Designing a minibinder against peptidyl-tRNA hydrolase

Peptidyl-tRNA hydrolase frees tRNA from unfinished peptides so that it can be reused. The site considered here is a largely helical surface, bordered by strands and loops, with both nonpolar and charged side chains.

Target sequence: MKQAIVARADLGMGRGKLAAQVAHASLSAYEDTDSQTRKRWKGEGQKKVVLKANGESELFQLADKAERAGIPHAIIRDAGHTQLDPGTVTALAVGPADDESVDRVTGDLSLY

Starting binder sequence: MIIRVDLSERLGDDDDGYLEVRTPRDARRIRQAAERAERSGDLTELIVAIADVQIEIREEERRQ

The two are predicted to dock like this:
Amino acid sequence: MKQAIVARADLGMGRGKLAAQVAHASLSAYEDTDSQTRKRWKGEGQKKVVLKANGESELFQLADKAERAGIPHAIIRDAGHTQLDPGTVTALAVGPADDESVDRVTGDLSLY
Amino acid sequence: MIIRVDLSERLGDDDDGYLEVRTPRDARRIRQAAERAERSGDLTELIVAIADVQIEIREEERRQ
């Protein structure tokens, strides 16, 4: 099993703030996951992969794919504590789920 | 009970990115991962470390 964490690589956000936003996506998607799946993923070592995307539209397309596939996911928006406009989409997490299901959603995205 | 970890200062960024954790151990984990990210230029390990710590904290909160 794995979780894919997708970061916006095109934002002017500092690396520390980006890391925190992206990691928050991981937690939020984890909390959207049923308890049996959460336990299995944790027991298998909580594999995470970090990918990059080129914009907000791509994140919404991936989130829509995950929703249609019934895969846990979460979009993170900046709350206004960064140099970005409030509500800017900064990250998406997909999973935890089986590797094939996550790969169907994330497709050919590059590693971060 | 709440420890601030300054991520942007560690990475040399010109903003105010930080994280709050509950234990010195978790603060050390994040600070060490940030040091490695600064040296390597690769944020992946830092992101995973923050996510791991945040999940652990949330699970502890559910048990309390």
């Amino acid at each position: 099993m794995k979780q894919a964490i997708v970061a916006r690589a095109d934002l002017g956000m500092g690396r520390g703030k980006l890391a925190a936003q992206v990691a928050h996506a991981s937690l939020s998607a984890y909390e959207d996951t049923d308890s049996q799946t959460r336990k299995r993923w944790k027991g298998e070592g909580q594999k995470k992969v970090v990918l990059k995307a080129n914009g907000e539209s791509e994140l919404f397309q991936l989130a829509d794919k995950a929703e249609r596939a019934g895969i846990p996911h979460a979009i993170i928006r900046d709350a206004g504590h960064t140099q970005l406009d409030p509500g800017t989409v900064t990250a998406l997490a997909v999973g935890p789920a089986d590797d094939e299901s996550v790969d169907r959603v994330t497709g050919d995205l590059s590693l971060y | 009970m709440i420890i601030r970890v300054d991520l942007s200062e560690r990475l040399g960024d010109d903003d105010d990115g930080y994280l709050e954790v509950r234990t010195p151990r978790d603060a050390r984990r994040i600070r060490q991962a940030a040091e490695r990210a600064e040296r390597s230029g690769d944020l992946t390990e830092l992101i995973v470390a923050i996510a791991d710590v945040q999940i652990e904290i949330r699970e502890e909160e559910r048990r309390q």

All structures and binding outcomes here were computed rather than measured.

In the starting model, the third helix of the 64-residue binder lay along target Ala19, Ala23 and Leu27 and reached across to target Lys48 and Val50 on a strand. An acidic binder loop met target Gly14 to Lys17, where a helix begins. Each mutant was made from, and compared with, the working design, meaning the best one so far.

1. Binder Val48 to Asn, in the third helix, came out behind in the prediction. Valine had rested against target Lys48, whereas asparagine hardly reached it, and binder Thr44 lost contact with target Val50. A polar amide probably made a poorer partner for the hydrocarbon stem of the lysine.

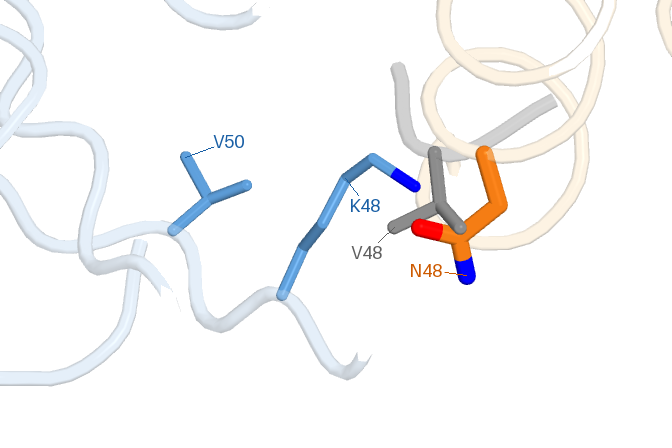
Binder Val48 to Asn, with the old side chain gray, the new one orange, and target Lys48 and Val50 blue. Throughout, dashed lines are the polar contacts of just the one model drawn; some don't hold up in repeat predictions, and the text doesn't count them.

2. Binder Asp13 to Glu in the acidic loop, with Ala51 to Leu in the third helix, was predicted to impair binding greatly. The mutant could not be placed reliably. Alanine had fitted against target Ala23 and Lys48, so leucine may have been too bulky, though the pairing left the cause uncertain.

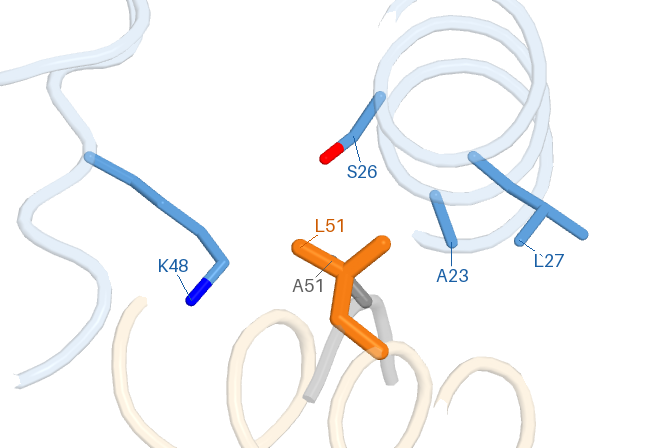
Binder Ala51 to Leu, with target Ala23, Ser26, Leu27 and Lys48.

3. With binder Leu11 to Lys in the first helix and Ala51 to Ile, predicted affinity decreased. Lysine lost leucine's contacts with target Arg15. Isoleucine kept alanine's partners and added target Ser26, but the binder shifted and its Asp13 lost a hydrogen bond to the target backbone. Extra bulk may have displaced the helix.

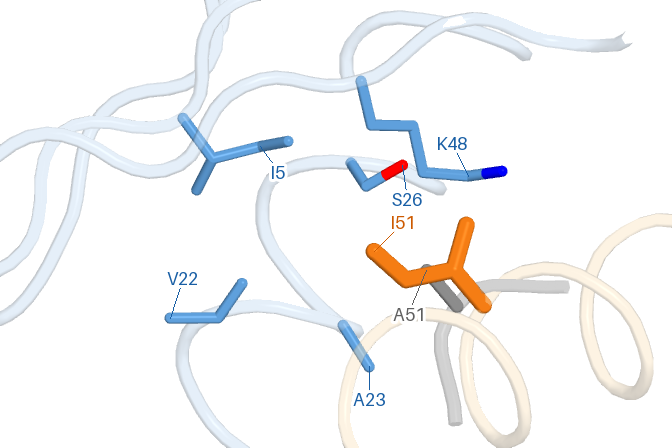
Binder Ala51 to Ile, with target Val22, Ala23, Ser26 and Lys48.

4. Binder Asp13 to Glu, with Glu59 to Asp in the third helix, came out ahead in the prediction. Glu13 gave up a salt bridge to target Arg15 but extended its hydrogen bonding from the backbone of target Arg15 and Gly16 to that of Lys17. A carboxylate suits the exposed amide groups at the start of a helix. Asp59 kept the hydrogen bond to target Tyr30 and added a salt bridge to target Lys42. Either substitution could have helped, and both entered the working design.

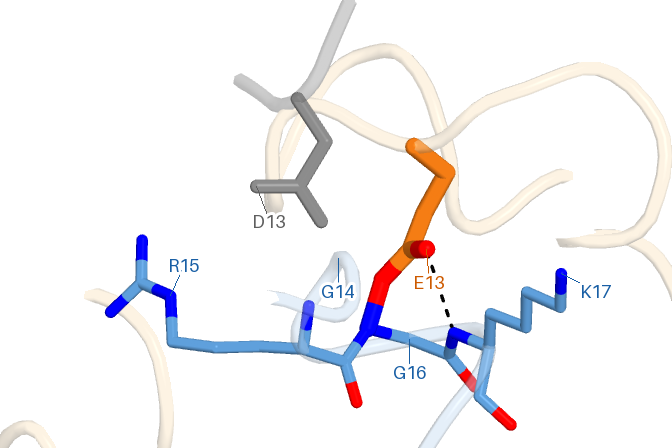
Binder Asp13 to Glu, with the old binder laid onto the new pose beside target Gly14, Arg15, Gly16 and Lys17.

5. Binder Ala51 to Pro and Asp59 to Glu made the mutant far less likely to bind, by the model. No dependable arrangement of the complex emerged. Glutamate had been accommodated at 59 in the starting design, so suspicion fell on proline, which disrupts a helix's backbone hydrogen bonds.

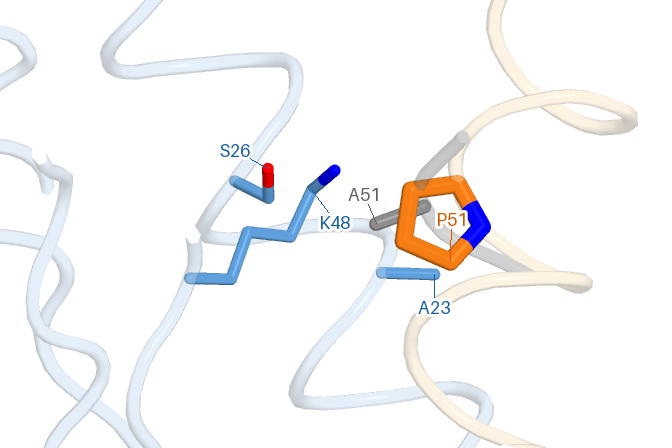
Binder Ala51 to Pro, with target Ala23, Ser26 and Lys48.

6. Binder Gln54 to Leu, in the third helix, left predicted affinity about unchanged. Leucine settled against target Ala23, His24 and Leu27, which glutamine had only grazed. The added contact brought no clear benefit, and the working design kept glutamine.

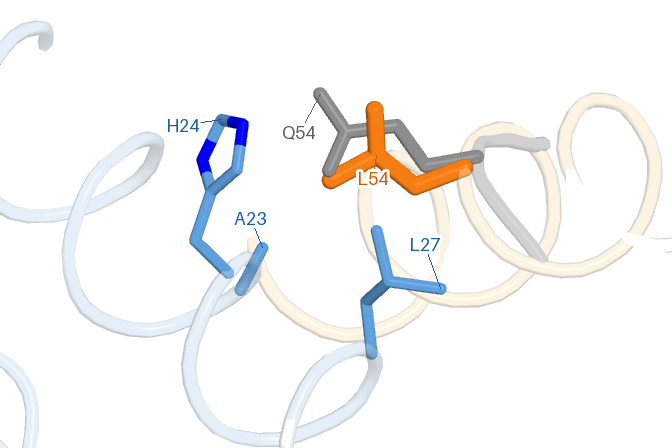
Binder Gln54 to Leu, with target Ala23, His24 and Leu27.

7. Binder Val48 to Ser and Arg58 to Leu, both in the third helix, came out far behind in the prediction. Serine lost most of the contact with target Lys48. Leucine still lay against target Leu27 and Glu31 and reached Tyr30, but could not replace arginine's salt bridge to Glu31. Both losses plausibly mattered.

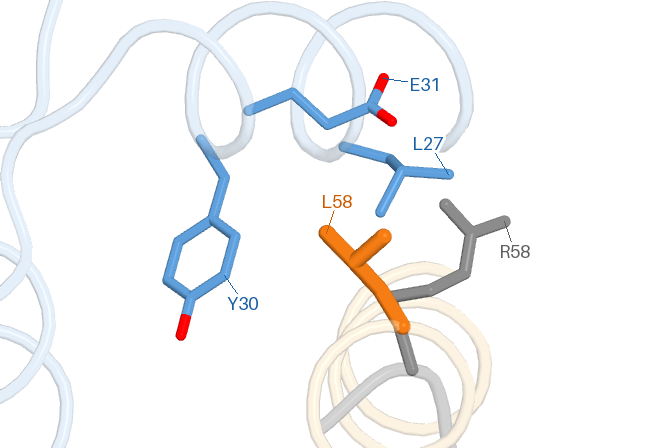
Binder Arg58 to Leu, with target Leu27, Tyr30 and Glu31.

8. For binder Thr23 to Asp in a loop and Leu43 to Asp in the third helix, predicted affinity decreased sharply. Position 23 had no lasting target contact in either form. Asp43 gained a salt bridge to target Arg15 but lost leucine's contact with target Tyr112, suggesting that a charge pair was a poor exchange for nonpolar packing here.

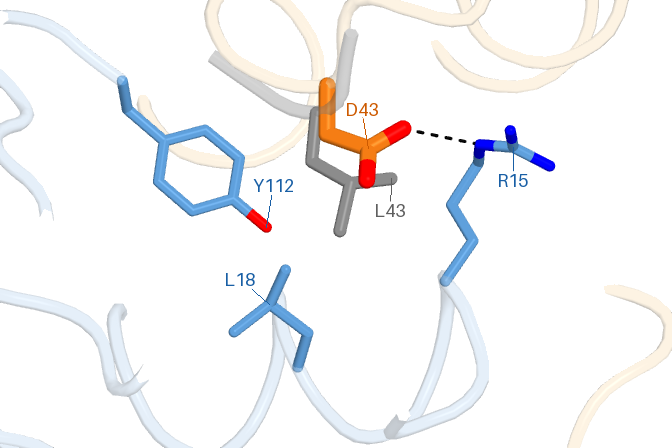
Binder Leu43 to Asp, with target Arg15, Leu18 and Tyr112.

9. Binder Asp16 to Tyr in the acidic loop, with Val48 to Gln, was predicted to impair binding. Tyrosine exchanged faint contacts with target Lys17 and His81 for packing against Thr82. Glutamine hydrogen-bonded to target Lys48, but binder Thr44 and Ile47 both lost target Val50, which may have outweighed the gains.

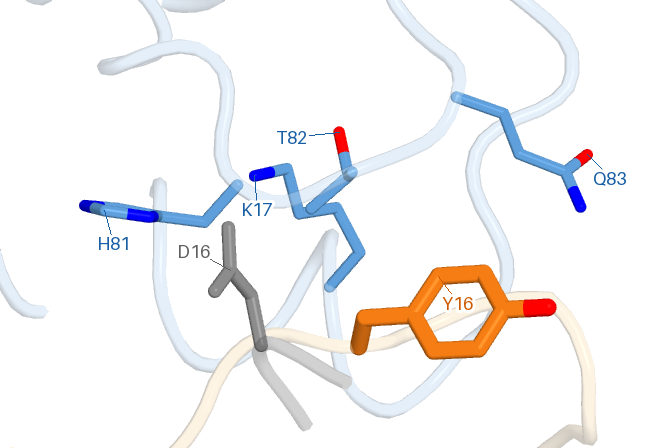
Binder Asp16 to Tyr, with target Lys17, His81, Thr82 and Gln83.

10. With binder Asp14 to Gln in the acidic loop and Val48 to Ile, predicted affinity increased. Neither residue at 14 engaged the target consistently. Isoleucine kept the contact with target Lys48 and, being one carbon larger, also reached target Val50. That was the likelier cause, although it was not tested alone. Both substitutions joined the working design.

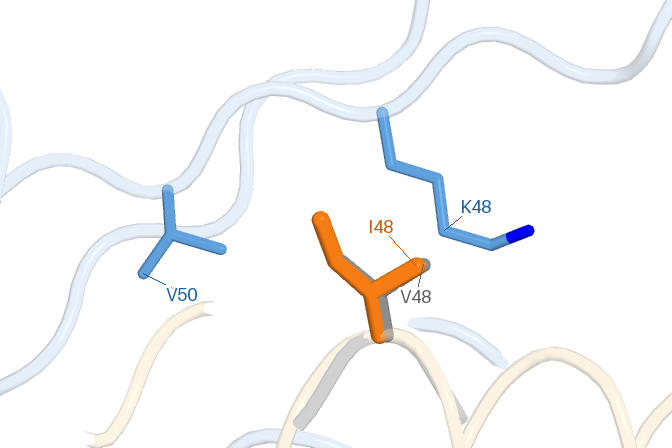
Binder Val48 to Ile, with target Lys48 and Val50.

11. Binder Glu38 to Gly in the second helix, with Ile48 to Leu, came out far behind in the prediction. Position 38 stayed at the fringe of target Arg15. Leucine retained target Lys48, but both it and binder Thr44 lost target Val50. Leucine's different branching may have fitted less well, and glycine may have loosened its helix.

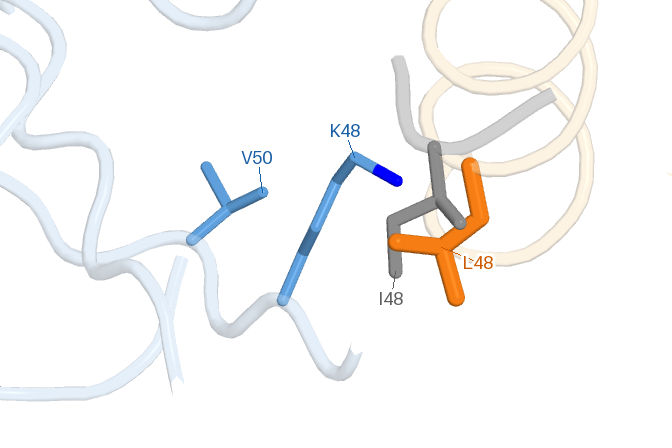
Binder Ile48 to Leu, with target Lys48 and Val50.

12. Binder Leu7 to Pro in the first helix and Ile50 to Leu in the third made binding far less likely, by the model. The original residues had touched target Gly16 and target Ala19 and Ala23, respectively. Proline may have broken the first helix, but without a trustworthy pose the contacts could not settle the cause.

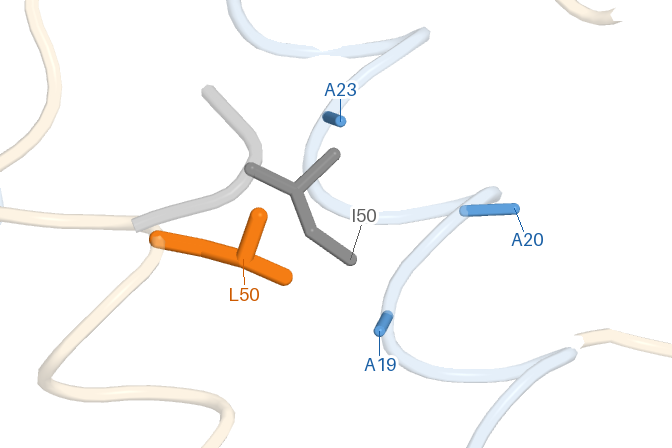
Binder Ile50 to Leu, with target Ala19, Ala20 and Ala23.

13. Binder Glu38 to Arg was predicted to improve binding and entered the working design. Like glutamate, arginine only brushed target Arg15, so its own contacts did not explain the gain. The effect may have been indirect: the backbone of binder Ala37 replaced that of binder Leu11 in hydrogen bonding to target Arg15, and binder Asp16 gained a salt bridge to target Lys17.

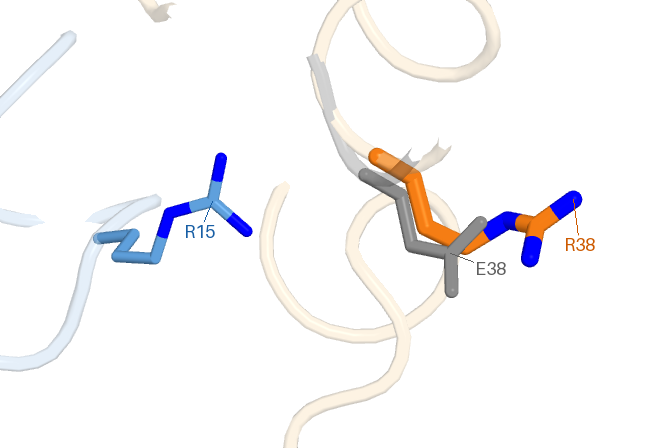
Binder Glu38 to Arg, with target Arg15.

14. After binder Asp6 to Asn in the first strand and Ile48 to Asn, predicted affinity decreased steeply. Position 6 made no persistent target contact before or after. Asn48 hydrogen-bonded to target Lys48, but this apparently did not repay the loss of isoleucine's packing against target Lys48 and Val50.

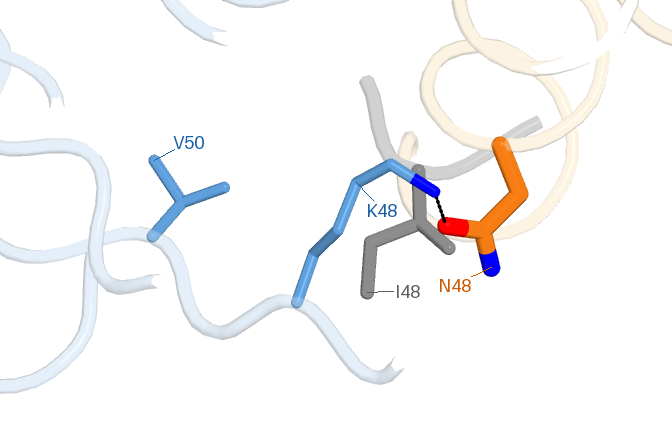
Binder Ile48 to Asn, with target Lys48 and Val50.

15. Binder Ile2 to Arg, near the chain's start, with Ile48 to Asn, was predicted to impair binding severely. Neither residue at 2 held a target contact, while Asn48 only skimmed target Lys48 and lost target Val50. Together with mutants 1 and 14, this pointed to asparagine as a liability, though the arginine may have contributed.

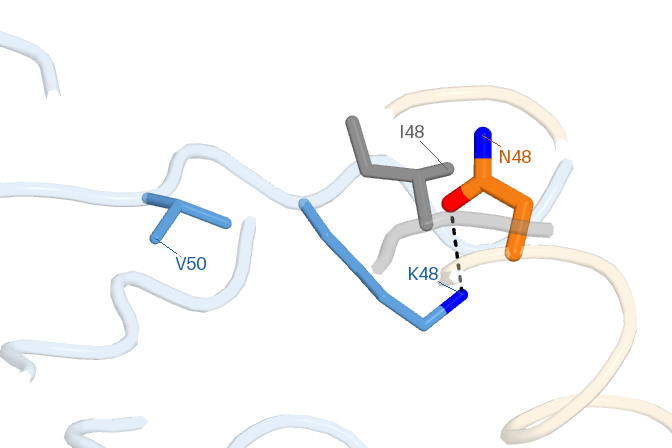
Binder Ile48 to Asn, shown beside target Lys48 and Val50.

16. Binder Thr44 to Ile and Ile50 to Val, both in the third helix, came out behind in the prediction. Ile44 kept target Val50 and added Tyr112, which binder Leu43 lost. The shorter valine no longer held against target Ala19 and Ala23, perhaps leaving a gap over these small side chains.

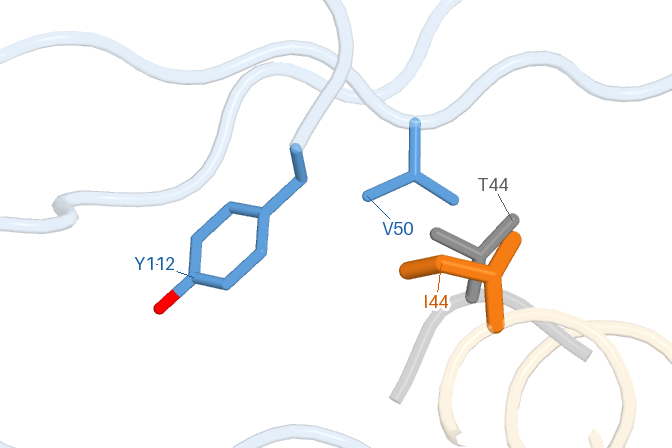
Binder Thr44 to Ile, with target Val50 and Tyr112.

The best design overall was mutant 13, which carried binder Asp13 to Glu, Asp14 to Gln, Glu38 to Arg, Val48 to Ile and Glu59 to Asp. It came out far ahead of the start in the prediction, with a confidently modelled interface.

Final binder sequence: MIIRVDLSERLGEQDDGYLEVRTPRDARRIRQAAERARRSGDLTELIIAIADVQIEIRDEERRQ

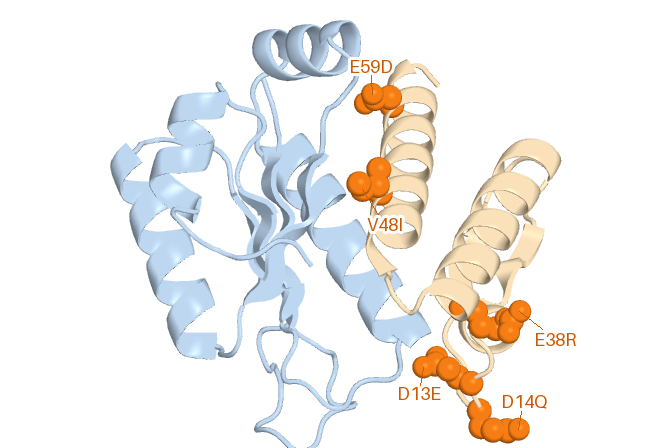
The whole final complex, with the target pale blue, the binder pale orange, and side chains that differ from the start as orange spheres.

Against this target, the predictions favored a helix with a closely fitted nonpolar face. Binder Leu46, Ile47 and Ile50 together covered target Ala19, Val22 and Ala23, while binder Leu43 met target Arg15 and Tyr112. The preferred designs kept a small alanine at binder position 51 and a nonpolar, beta-branched residue at 48, with isoleucine spanning target Lys48 and Val50.

Around that face, the predictions favored complementary polar groups. Binder Glu13 capped the target helix at Arg15 and Gly16, and binder Asp15 and Asp16 paired with target Lys17. Binder Asp52 met target Lys48, binder Asp59 met target Tyr30 and Lys42, and binder Arg58 and Arg62 paired with target Glu31. Arginine was preferred to glutamate at binder position 38, for reasons that remained unclear.

Most substitutions came in pairs, so individual blame was tentative. Within that limit, the predictions argued against polar residues or leucine at binder position 48, bulk at 51, a shorter side chain at 50, an acid at 43, loss of the charge at 58, and proline or glycine within the helices.